# Shaping a minibinder against a ketosteroid isomerase homolog

The target is a ketosteroid isomerase homolog from Flavobacteriaceae, possibly a single domain of the full protein. The site in question pairs one face of a helix with a neighboring stretch of beta sheet.

Target sequence: MKKVLFLLFVLPLFGIAQTTTEQEDRAAIAQVLSTQQTAWNNFDIESFMETYWKSDALTFYGSAGVVKGWQKTLERYKKSYPTQEHFGHLEFVTNDISKITDDAYTVMGEYHLTRPVGDTRGIFMLVLKRIDGEWKIIADTSCKVE

Starting minibinder, 89 residues: SNELPFLEEFDFELEAEGKKVKVEAVAYKVNDNVVLFEVIVHYDGETYEPERVLFFDGKAMQIGVNKPLPFGVIRDTKNKLKEEYLARQ

Predicted structure:
Amino acid sequence: MKKVLFLLFVLPLFGIAQTTTEQEDRAAIAQVLSTQQTAWNNFDIESFMETYWKSDALTFYGSAGVVKGWQKTLERYKKSYPTQEHFGHLEFVTNDISKITDDAYTVMGEYHLTRPVGDTRGIFMLVLKRIDGEWKIIADTSCKVE
Amino acid sequence: SNELPFLEEFDFELEAEGKKVKVEAVAYKVNDNVVLFEVIVHYDGETYEPERVLFFDGKAMQIGVNKPLPFGVIRDTKNKLKEEYLARQ
Repeated sequence: MKKVLFLLFVLPLFGIAQTTTEQEDRAAIAQVLSTQQTAWNNFDIESFMETYWKSDALTFYGSAGVVKGWQKTLERYKKSYPTQEHFGHLEFVTNDISKITDDAYTVMGEYHLTRPVGDTRGIFMLVLKRIDGEWKIIADTSCKVE
Repeated sequence: SNELPFLEEFDFELEAEGKKVKVEAVAYKVNDNVVLFEVIVHYDGETYEPERVLFFDGKAMQIGVNKPLPFGVIRDTKNKLKEEYLARQ
């Protein structure tokens, strides 16, 4: 009798935990973008890049074309943003965080850069995957909007 | 949103883009570290149906922008929401 009663209480908690888990995943993914934004605004490209999957398979697709690999993506950012005036002040708008699987999500968003060398804004789509217990950006595409 | 525990509801006003913004907010618990707000924004004679904002240790991250609001309104509303929530804690 006590074992049966214990199983009944556990079953309702599983249903609630599944709903809470998806919202917790969305919160964790939003925190990745917050971390990335903070690193950018501290002119810390190394910490900015830690949010990306450290792999030769990382895909980055910007207005200048496709770059594959974490190291080449880092070099692309260094080339495109060579000074603090190019970094400026970054603000994200996160439009959507959608589940693909338990370990993969998409993010749709906007970036807004206020810079002495000229303001710019655009849209982006990210794919994030849970890798070794952490959410990492595995694919990133962006489009400047004029 | 009815699926998460209700915490509180409140409203406030701000000025953004030279116009008055009225905001109605409902807070829900996601977990011990995260609050989800659903906000209704009244701006420039329009009502913008609920936008979701996640709140973490003094940071607010907006998700679910389904209608066009000027970026300045989004930014300023998010910042004011943070201030108003913290003041009520």

Initially, binder Leu4, Val30, Val34, Leu54, Phe56 and Met61 line the target helix between Gln23 and Leu33. The binder's sixth strand and first helix meet the target's sheet around Glu91 to Ile97.

Each candidate makes one or two substitutions in the current lead, the best design so far. All structures and binding changes come from a computer's predictions, with nothing measured.

## Along the target helix

Q: I'm deciding whether to order p.Leu54Tyr. Does it bind better or worse than the starting design?

A: Better; predicted binding improves. On the binder's fifth strand, Leu54 touches only target Ala27, while tyrosine spans Arg26, Ala27 and Ala30. The pose shifts, and binder Val30 leaves target Gln23. Small alanines leave room for a broad ring, which may help in this particular pose. This candidate becomes the current lead.

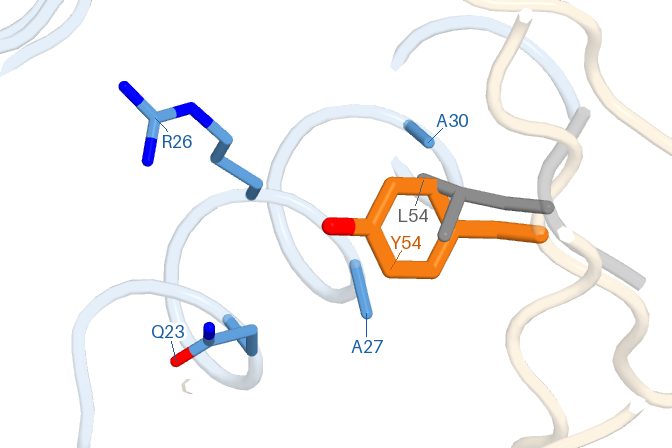
The p.Leu54Tyr substitution, with the old side chain in gray, the new one in orange, and target Gln23, Arg26, Ala27 and Ala30 in blue. Throughout, dashed lines are the polar contacts of just the one model drawn; the text counts only contacts that most of the models share.

Q: The claim is that p.Phe56Lys makes a better binder than the current lead. Agree or disagree?

A: Disagree; the two are predicted to be about equal. Binder loop residue Phe56 rests on target Ala30, Gln31 and Ser34. Lysine keeps only Gln31 but hydrogen-bonds to it, and the shifted binder picks up target Val4 and Leu7. Gains and losses may cancel, and Phe56 stays.

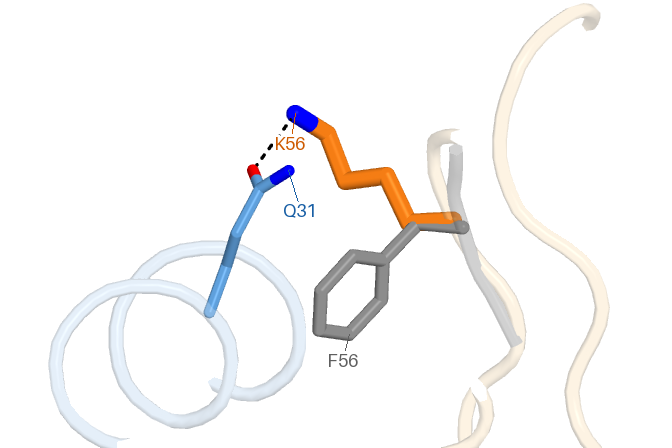
The p.Phe56Lys substitution beside target Gln31, with the old binder overlaid on the new pose.

## The strand edge and the binder's loops

Q: Suppose I say p.Gly64Ile would impair recognition of the target. True?

A: Not true; modelled recognition improves. Gly64, on the binder's sixth strand, makes backbone hydrogen bonds with target Thr94 and Asn95. Isoleucine instead lays its side chain against Thr94 and Ile97, and in the shifted pose binder Val65 takes up backbone pairing with Thr94. The likely benefit is added hydrophobic packing with the strands still paired. Ile64 is carried forward.

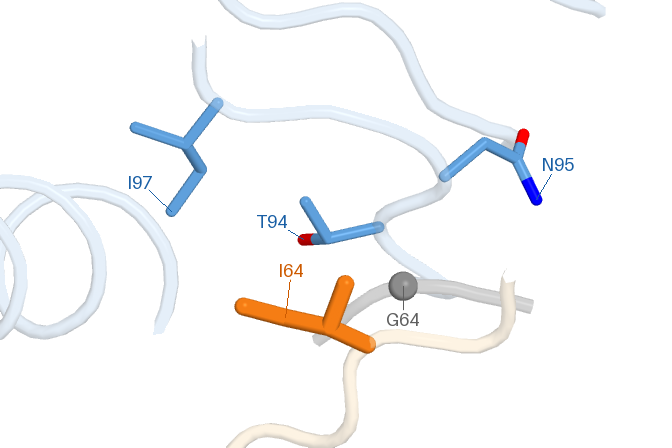
The p.Gly64Ile substitution with target Thr94, Asn95 and Ile97.

Q: If I order p.Pro50Ala, should I expect better or worse binding than the current lead?

A: Worse; computed binding drops. Neither residue at this binder loop position holds a steady contact with the target. Elsewhere, binder Arg52 comes near the like-charged target Arg26, and binder Val65 loses contacts with target Val93 and Asn95. Any effect is presumably indirect, and Pro50 stays.

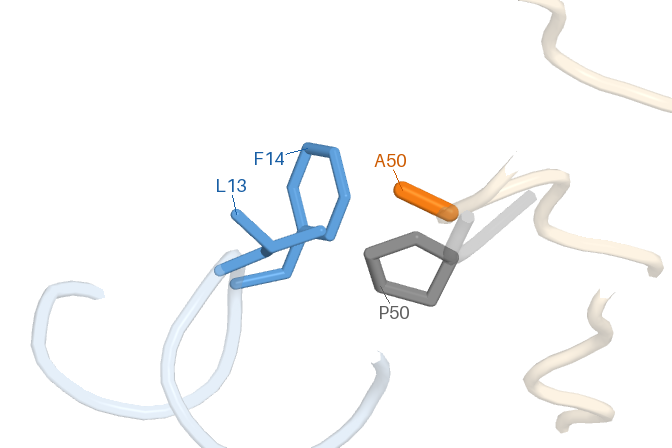
The p.Pro50Ala substitution with target Leu13 and Phe14, the old binder superimposed on the new pose.

Q: Claim: p.Arg52Val/p.Ala60Pro beats the current lead. Agree or disagree?

A: Agree, it is predicted to bind better. Binder position 52, on the fifth strand, has no lasting target contact before or after. In a binder loop, Ala60 only grazes target Ser34, whereas proline sits against Ser34 and Gln37 and makes a backbone hydrogen bond to Ser34. Neighboring Lys59 gains target Ser34 and Thr35. This comparison cannot divide the credit, and both substitutions are kept.

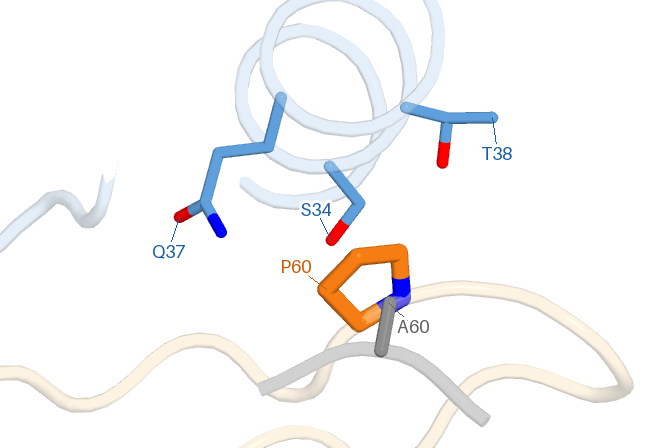
The p.Ala60Pro substitution with target Ser34, Gln37 and Thr38.

Q: Statement: p.Pro60Ala would impair recognition. True?

A: True, predicted recognition is severely impaired. The binder loop loses its hydrogen bond to target Ser34 and its contact with Gln37, and the pose moves. Since Val52 remains, this reversal isolates the proline's importance. Its ring restricts the backbone and plausibly holds the loop in a shape that fits the helix. Pro60 stays.

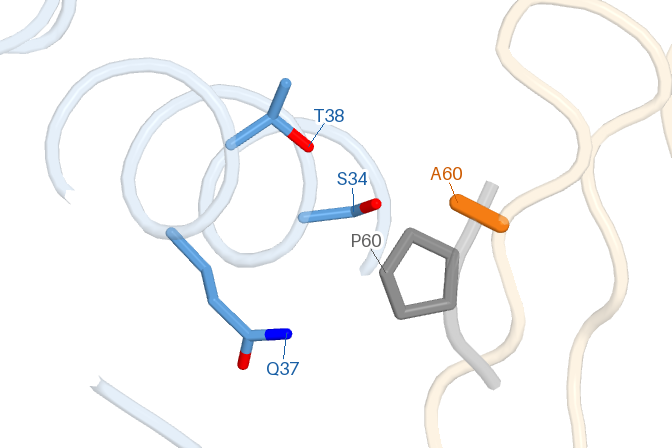
The p.Pro60Ala substitution with target Ser34, Gln37 and Thr38.

Q: I'm considering p.Pro60Lys/p.Phe71Ser. Better or worse than the current lead?

A: Far worse; predicted binding drops sharply. The pair removes both the proline facing target Ser34 and Gln37 and the ring on the binder's helix that covers target Glu91, Val93 and His112. The candidate cannot be placed reliably on the target, so its new contacts are unknown. Neither substitution can be blamed alone, and both are discarded.

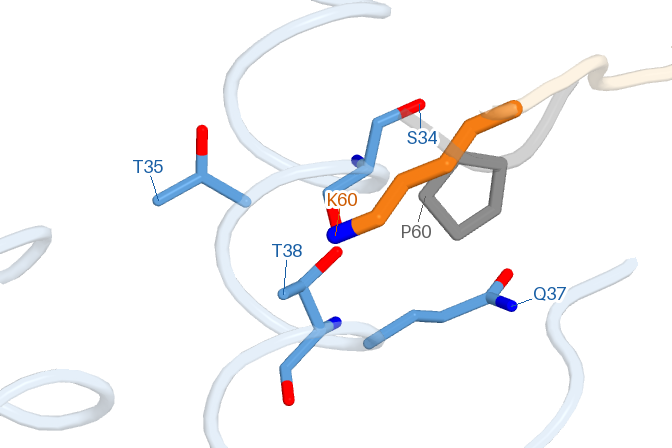
The p.Pro60Lys substitution with target Ser34, Thr35, Gln37 and Thr38, the candidate laid onto the earlier pose.

## The binder's sheet and its connecting loops

Q: Someone claims p.Pro50Leu/p.Tyr54Leu is a better binder than the current lead. Agree?

A: Disagree; computed binding is about equal. Binder Pro50 only brushes target Leu13 and Phe14, Tyr54 covers target Arg26, Ala27 and Ala30, and neither leucine keeps a steady contact. However, binder Val53 and Phe55 move onto the helix as Phe56 leaves it. These neighbors may compensate, suggesting that tyrosine's earlier advantage depends on context. The current lead stands.

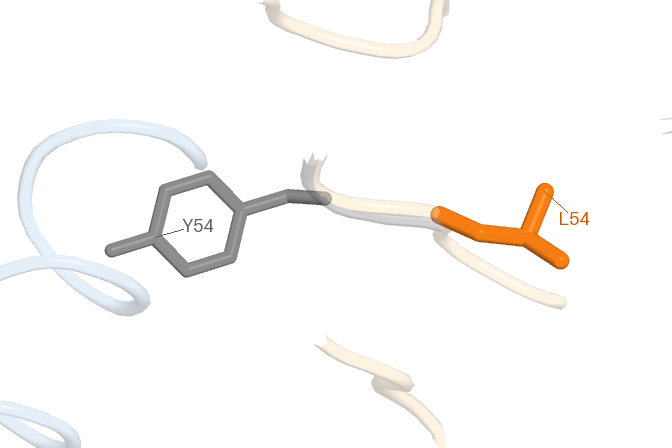
The p.Tyr54Leu substitution, the old binder overlaid on the new pose, with no target residue close enough to draw.

Q: Is it true that p.Ala25Phe would impair recognition?

A: True, modelled recognition suffers. Ala25, on the binder's second strand, lightly touches target Leu7, and phenylalanine finds no consistent partner. The pose shifts, separating binder Leu4, Val30 and Val65 from target Gln23, Glu24 and Val93, respectively. The added bulk may disturb how the sheet sits, and Ala25 is retained.

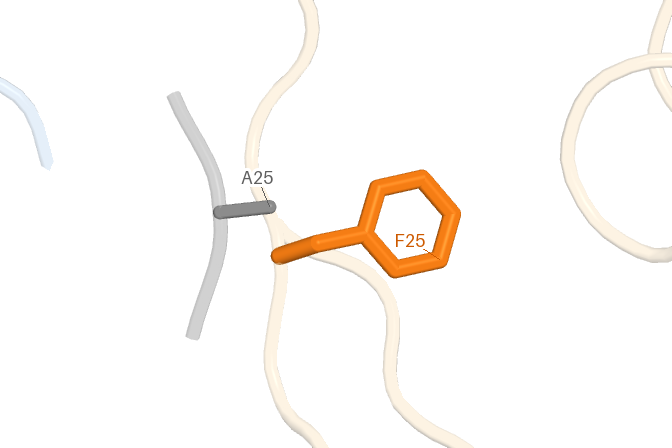
The p.Ala25Phe substitution, with no target residue near enough to show.

Q: Before I order p.Gln62Ser, does it bind better or worse than the current lead?

A: Worse; expected binding falls. From the binder's sixth strand, Gln62 lies across target Ala30, Leu33 and Ser34 and hydrogen-bonds to Ser34 and Gln37. Serine bonds to Ser34 and the Ala30 backbone, but seems too short to supply the packing or reach Gln37. Gln62 stays.

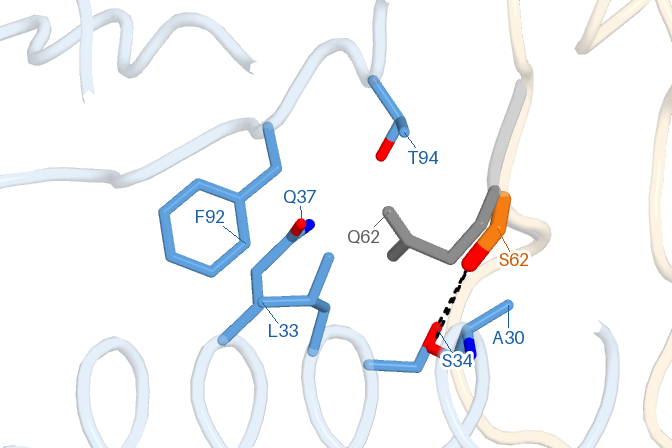
The p.Gln62Ser substitution among target Ala30, Leu33, Ser34, Gln37, Phe92 and Thr94.

Q: Claim: p.Tyr54Gln improves on the current lead. Agree or disagree?

A: Disagree; predicted binding is about the same. Glutamine gives up the tyrosine's contacts with target Arg26, Ala27 and Ala30, and binder Phe56 also comes away. Again binder Val53 and Phe55 step in. This patch of helix apparently accepts hydrophobic cover from either set of residues. The current lead keeps Tyr54.

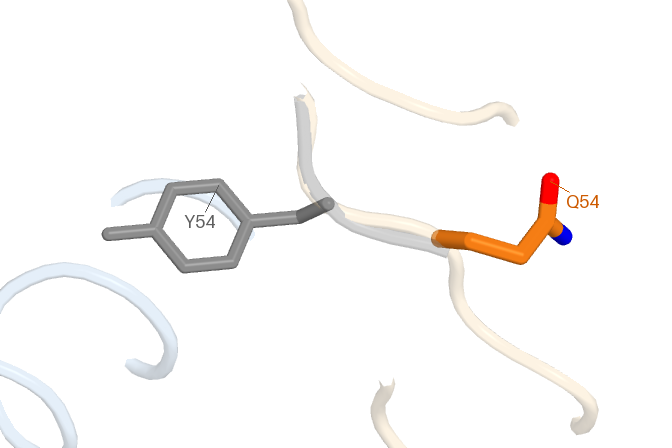
The p.Tyr54Gln substitution, the old binder superimposed on the new pose, with no target residue in drawing range.

Q: Statement: p.Lys59Ser would weaken recognition of the target. True?

A: Not true; recognition is predicted to improve. Binder loop residue Lys59 touches target Ser34 and hydrogen-bonds to Thr35, whereas serine bonds to Gln31, a helical turn earlier. Binder Val53 and Phe55 also take over helix contacts from Tyr54 and Phe56. Similar handovers occur without any gain, so the short polar side chain may be what helps. Ser59 joins the current lead.

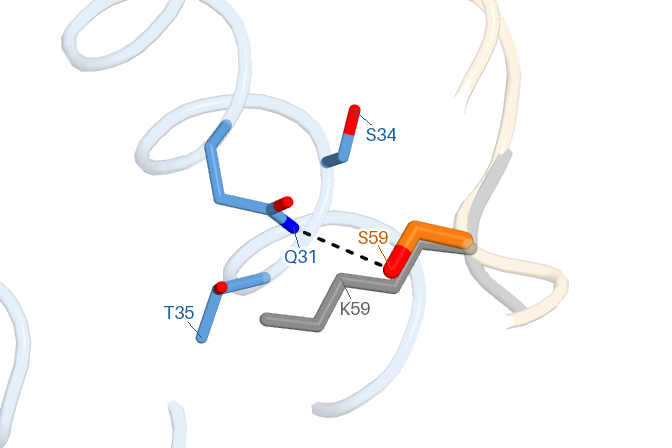
The p.Lys59Ser substitution with target Gln31, Ser34 and Thr35.

## The rim of the site

Q: I'm weighing an order for p.Arg75Lys. Better or worse than the current lead?

A: Neither; computed binding is about the same. On the binder's helix, Arg75 scarcely reaches target Glu91, while lysine lies against it and forms a salt bridge. Charge pairs near solvent often gain little over their interactions with water, which may apply here. Arg75 remains.

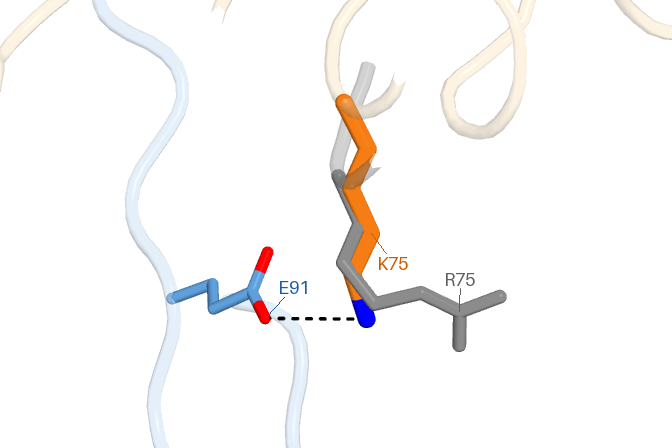
The p.Arg75Lys substitution beside target Glu91.

Q: Would you agree that p.Leu36Gln binds better than the current lead?

A: No; the prediction is about equal. On the binder's third strand, leucine and glutamine both just skim target Gln23, so the change in polarity probably has little to act on. Leu36 is kept.

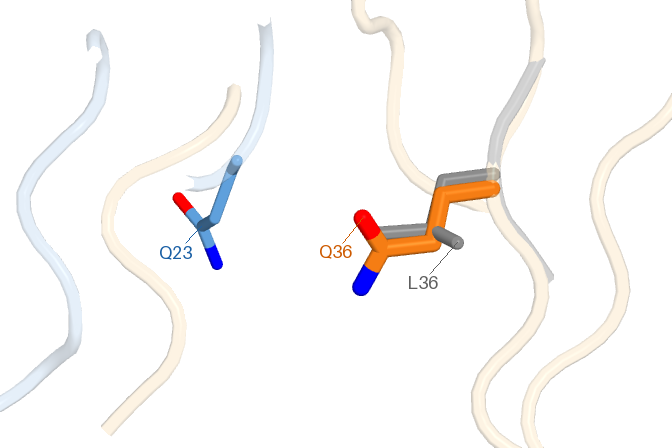
The p.Leu36Gln substitution beside target Gln23.

## Across the target's helix and strand

Q: Statement: p.Gln62Glu/p.Val65Leu would impair recognition. True?

A: True, predicted recognition is impaired. Binder Glu62 keeps glutamine's packing and its bond to target Gln37, but swaps a hydrogen bond with Ser34 for one with Thr94. Further along the sixth strand, Leu65 preserves valine's backbone bonds to target Thr94 and Asn95. Partly burying a charge could be costly, though the contacts do not settle which substitution is responsible. Neither is kept.

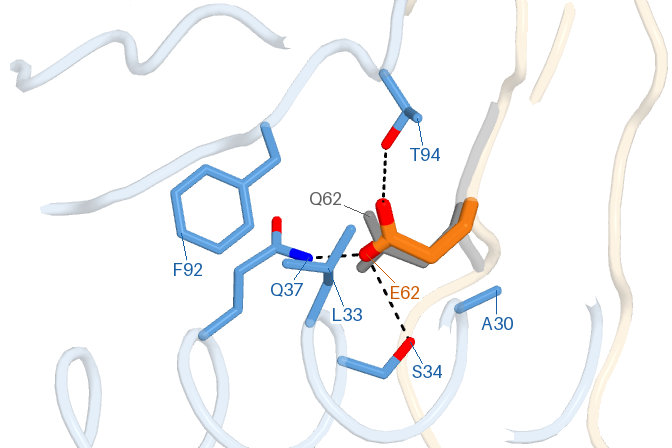
The p.Gln62Glu substitution among target Ala30, Leu33, Ser34, Gln37, Phe92 and Thr94.

Q: Would ordering p.Gln62Thr/p.Ile64Ser get me a better or worse binder than the current lead?

A: Much worse; modelled binding falls steeply. Binder Thr62 retains only target Ala30, losing Leu33 and the hydrogen bonds to Ser34 and Gln37. Binder Ser64 still meets target Thr94 but no longer Ile97. Shrinking both side chains probably loosens the fit to helix and strand together. Their separate shares are unknown, and both substitutions are dropped.

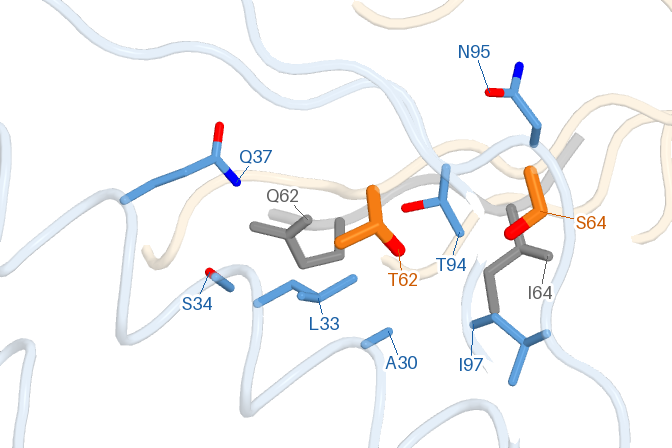
The p.Gln62Thr/p.Ile64Ser pair with target Ala30, Leu33, Ser34, Gln37, Thr94, Asn95 and Ile97.

Q: Claim: p.Val53Phe is a better binder than the current lead. Agree or disagree?

A: Agree, its predicted binding is stronger. Val53, on the binder's fifth strand, already touches target Ala27 and Ala30. Phenylalanine keeps both and extends to Arg26, while binder Asp57 gains a hydrogen bond to target Gln31. The ring likely covers the shallow alanine patch more fully, and Phe53 is adopted.

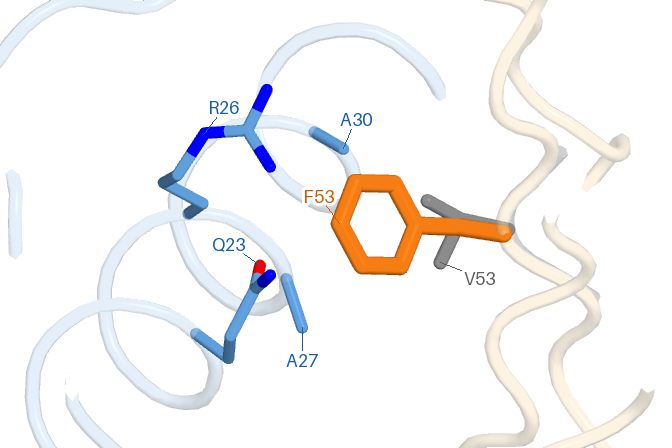
The p.Val53Phe substitution with target Gln23, Arg26, Ala27 and Ala30.

## The whole interface

The best design combines p.Arg52Val/p.Val53Phe/p.Leu54Tyr/p.Lys59Ser/p.Ala60Pro/p.Gly64Ile. It is predicted to bind far better than the starting design, with a confidently modelled interface.

Final sequence: SNELPFLEEFDFELEAEGKKVKVEAVAYKVNDNVVLFEVIVHYDGETYEPEVFYFFDGSPMQIIVNKPLPFGVIRDTKNKLKEEYLARQ

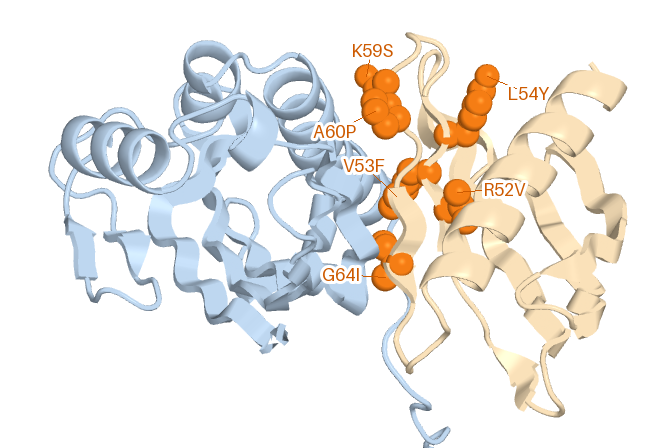
The final complex, with the target in pale blue, the binder in pale orange and side chains that differ from the start as orange spheres.

Along the target helix, the predictions favor aromatic cover over Arg26, Ala27 and Ala30, supplied by binder Phe53 with Phe55 alongside. Binder position 54 helps early but becomes replaceable when its neighbors can take over. Further along, the preferred binder residues are a small polar Ser59 facing target Gln31, a rigid Pro60 against Ser34, and a long, neutral Gln62 that both packs and hydrogen-bonds.

At the target's sheet, the favored design pairs its backbone with Thr94 through binder positions 63 and 65 and sets a hydrophobic Ile64 against target Ile97. Binder Phe71 covers target Glu91, Val93 and His112, though its contribution is never tested alone.

The predictions argue against replacing binder Pro60, shortening Gln62, or shrinking positions 62 and 64 together. They also disfavor phenylalanine at binder position 25 and alanine at 50, although both lie outside the main contacts, and they show no clear gain from a rim salt bridge to target Glu91.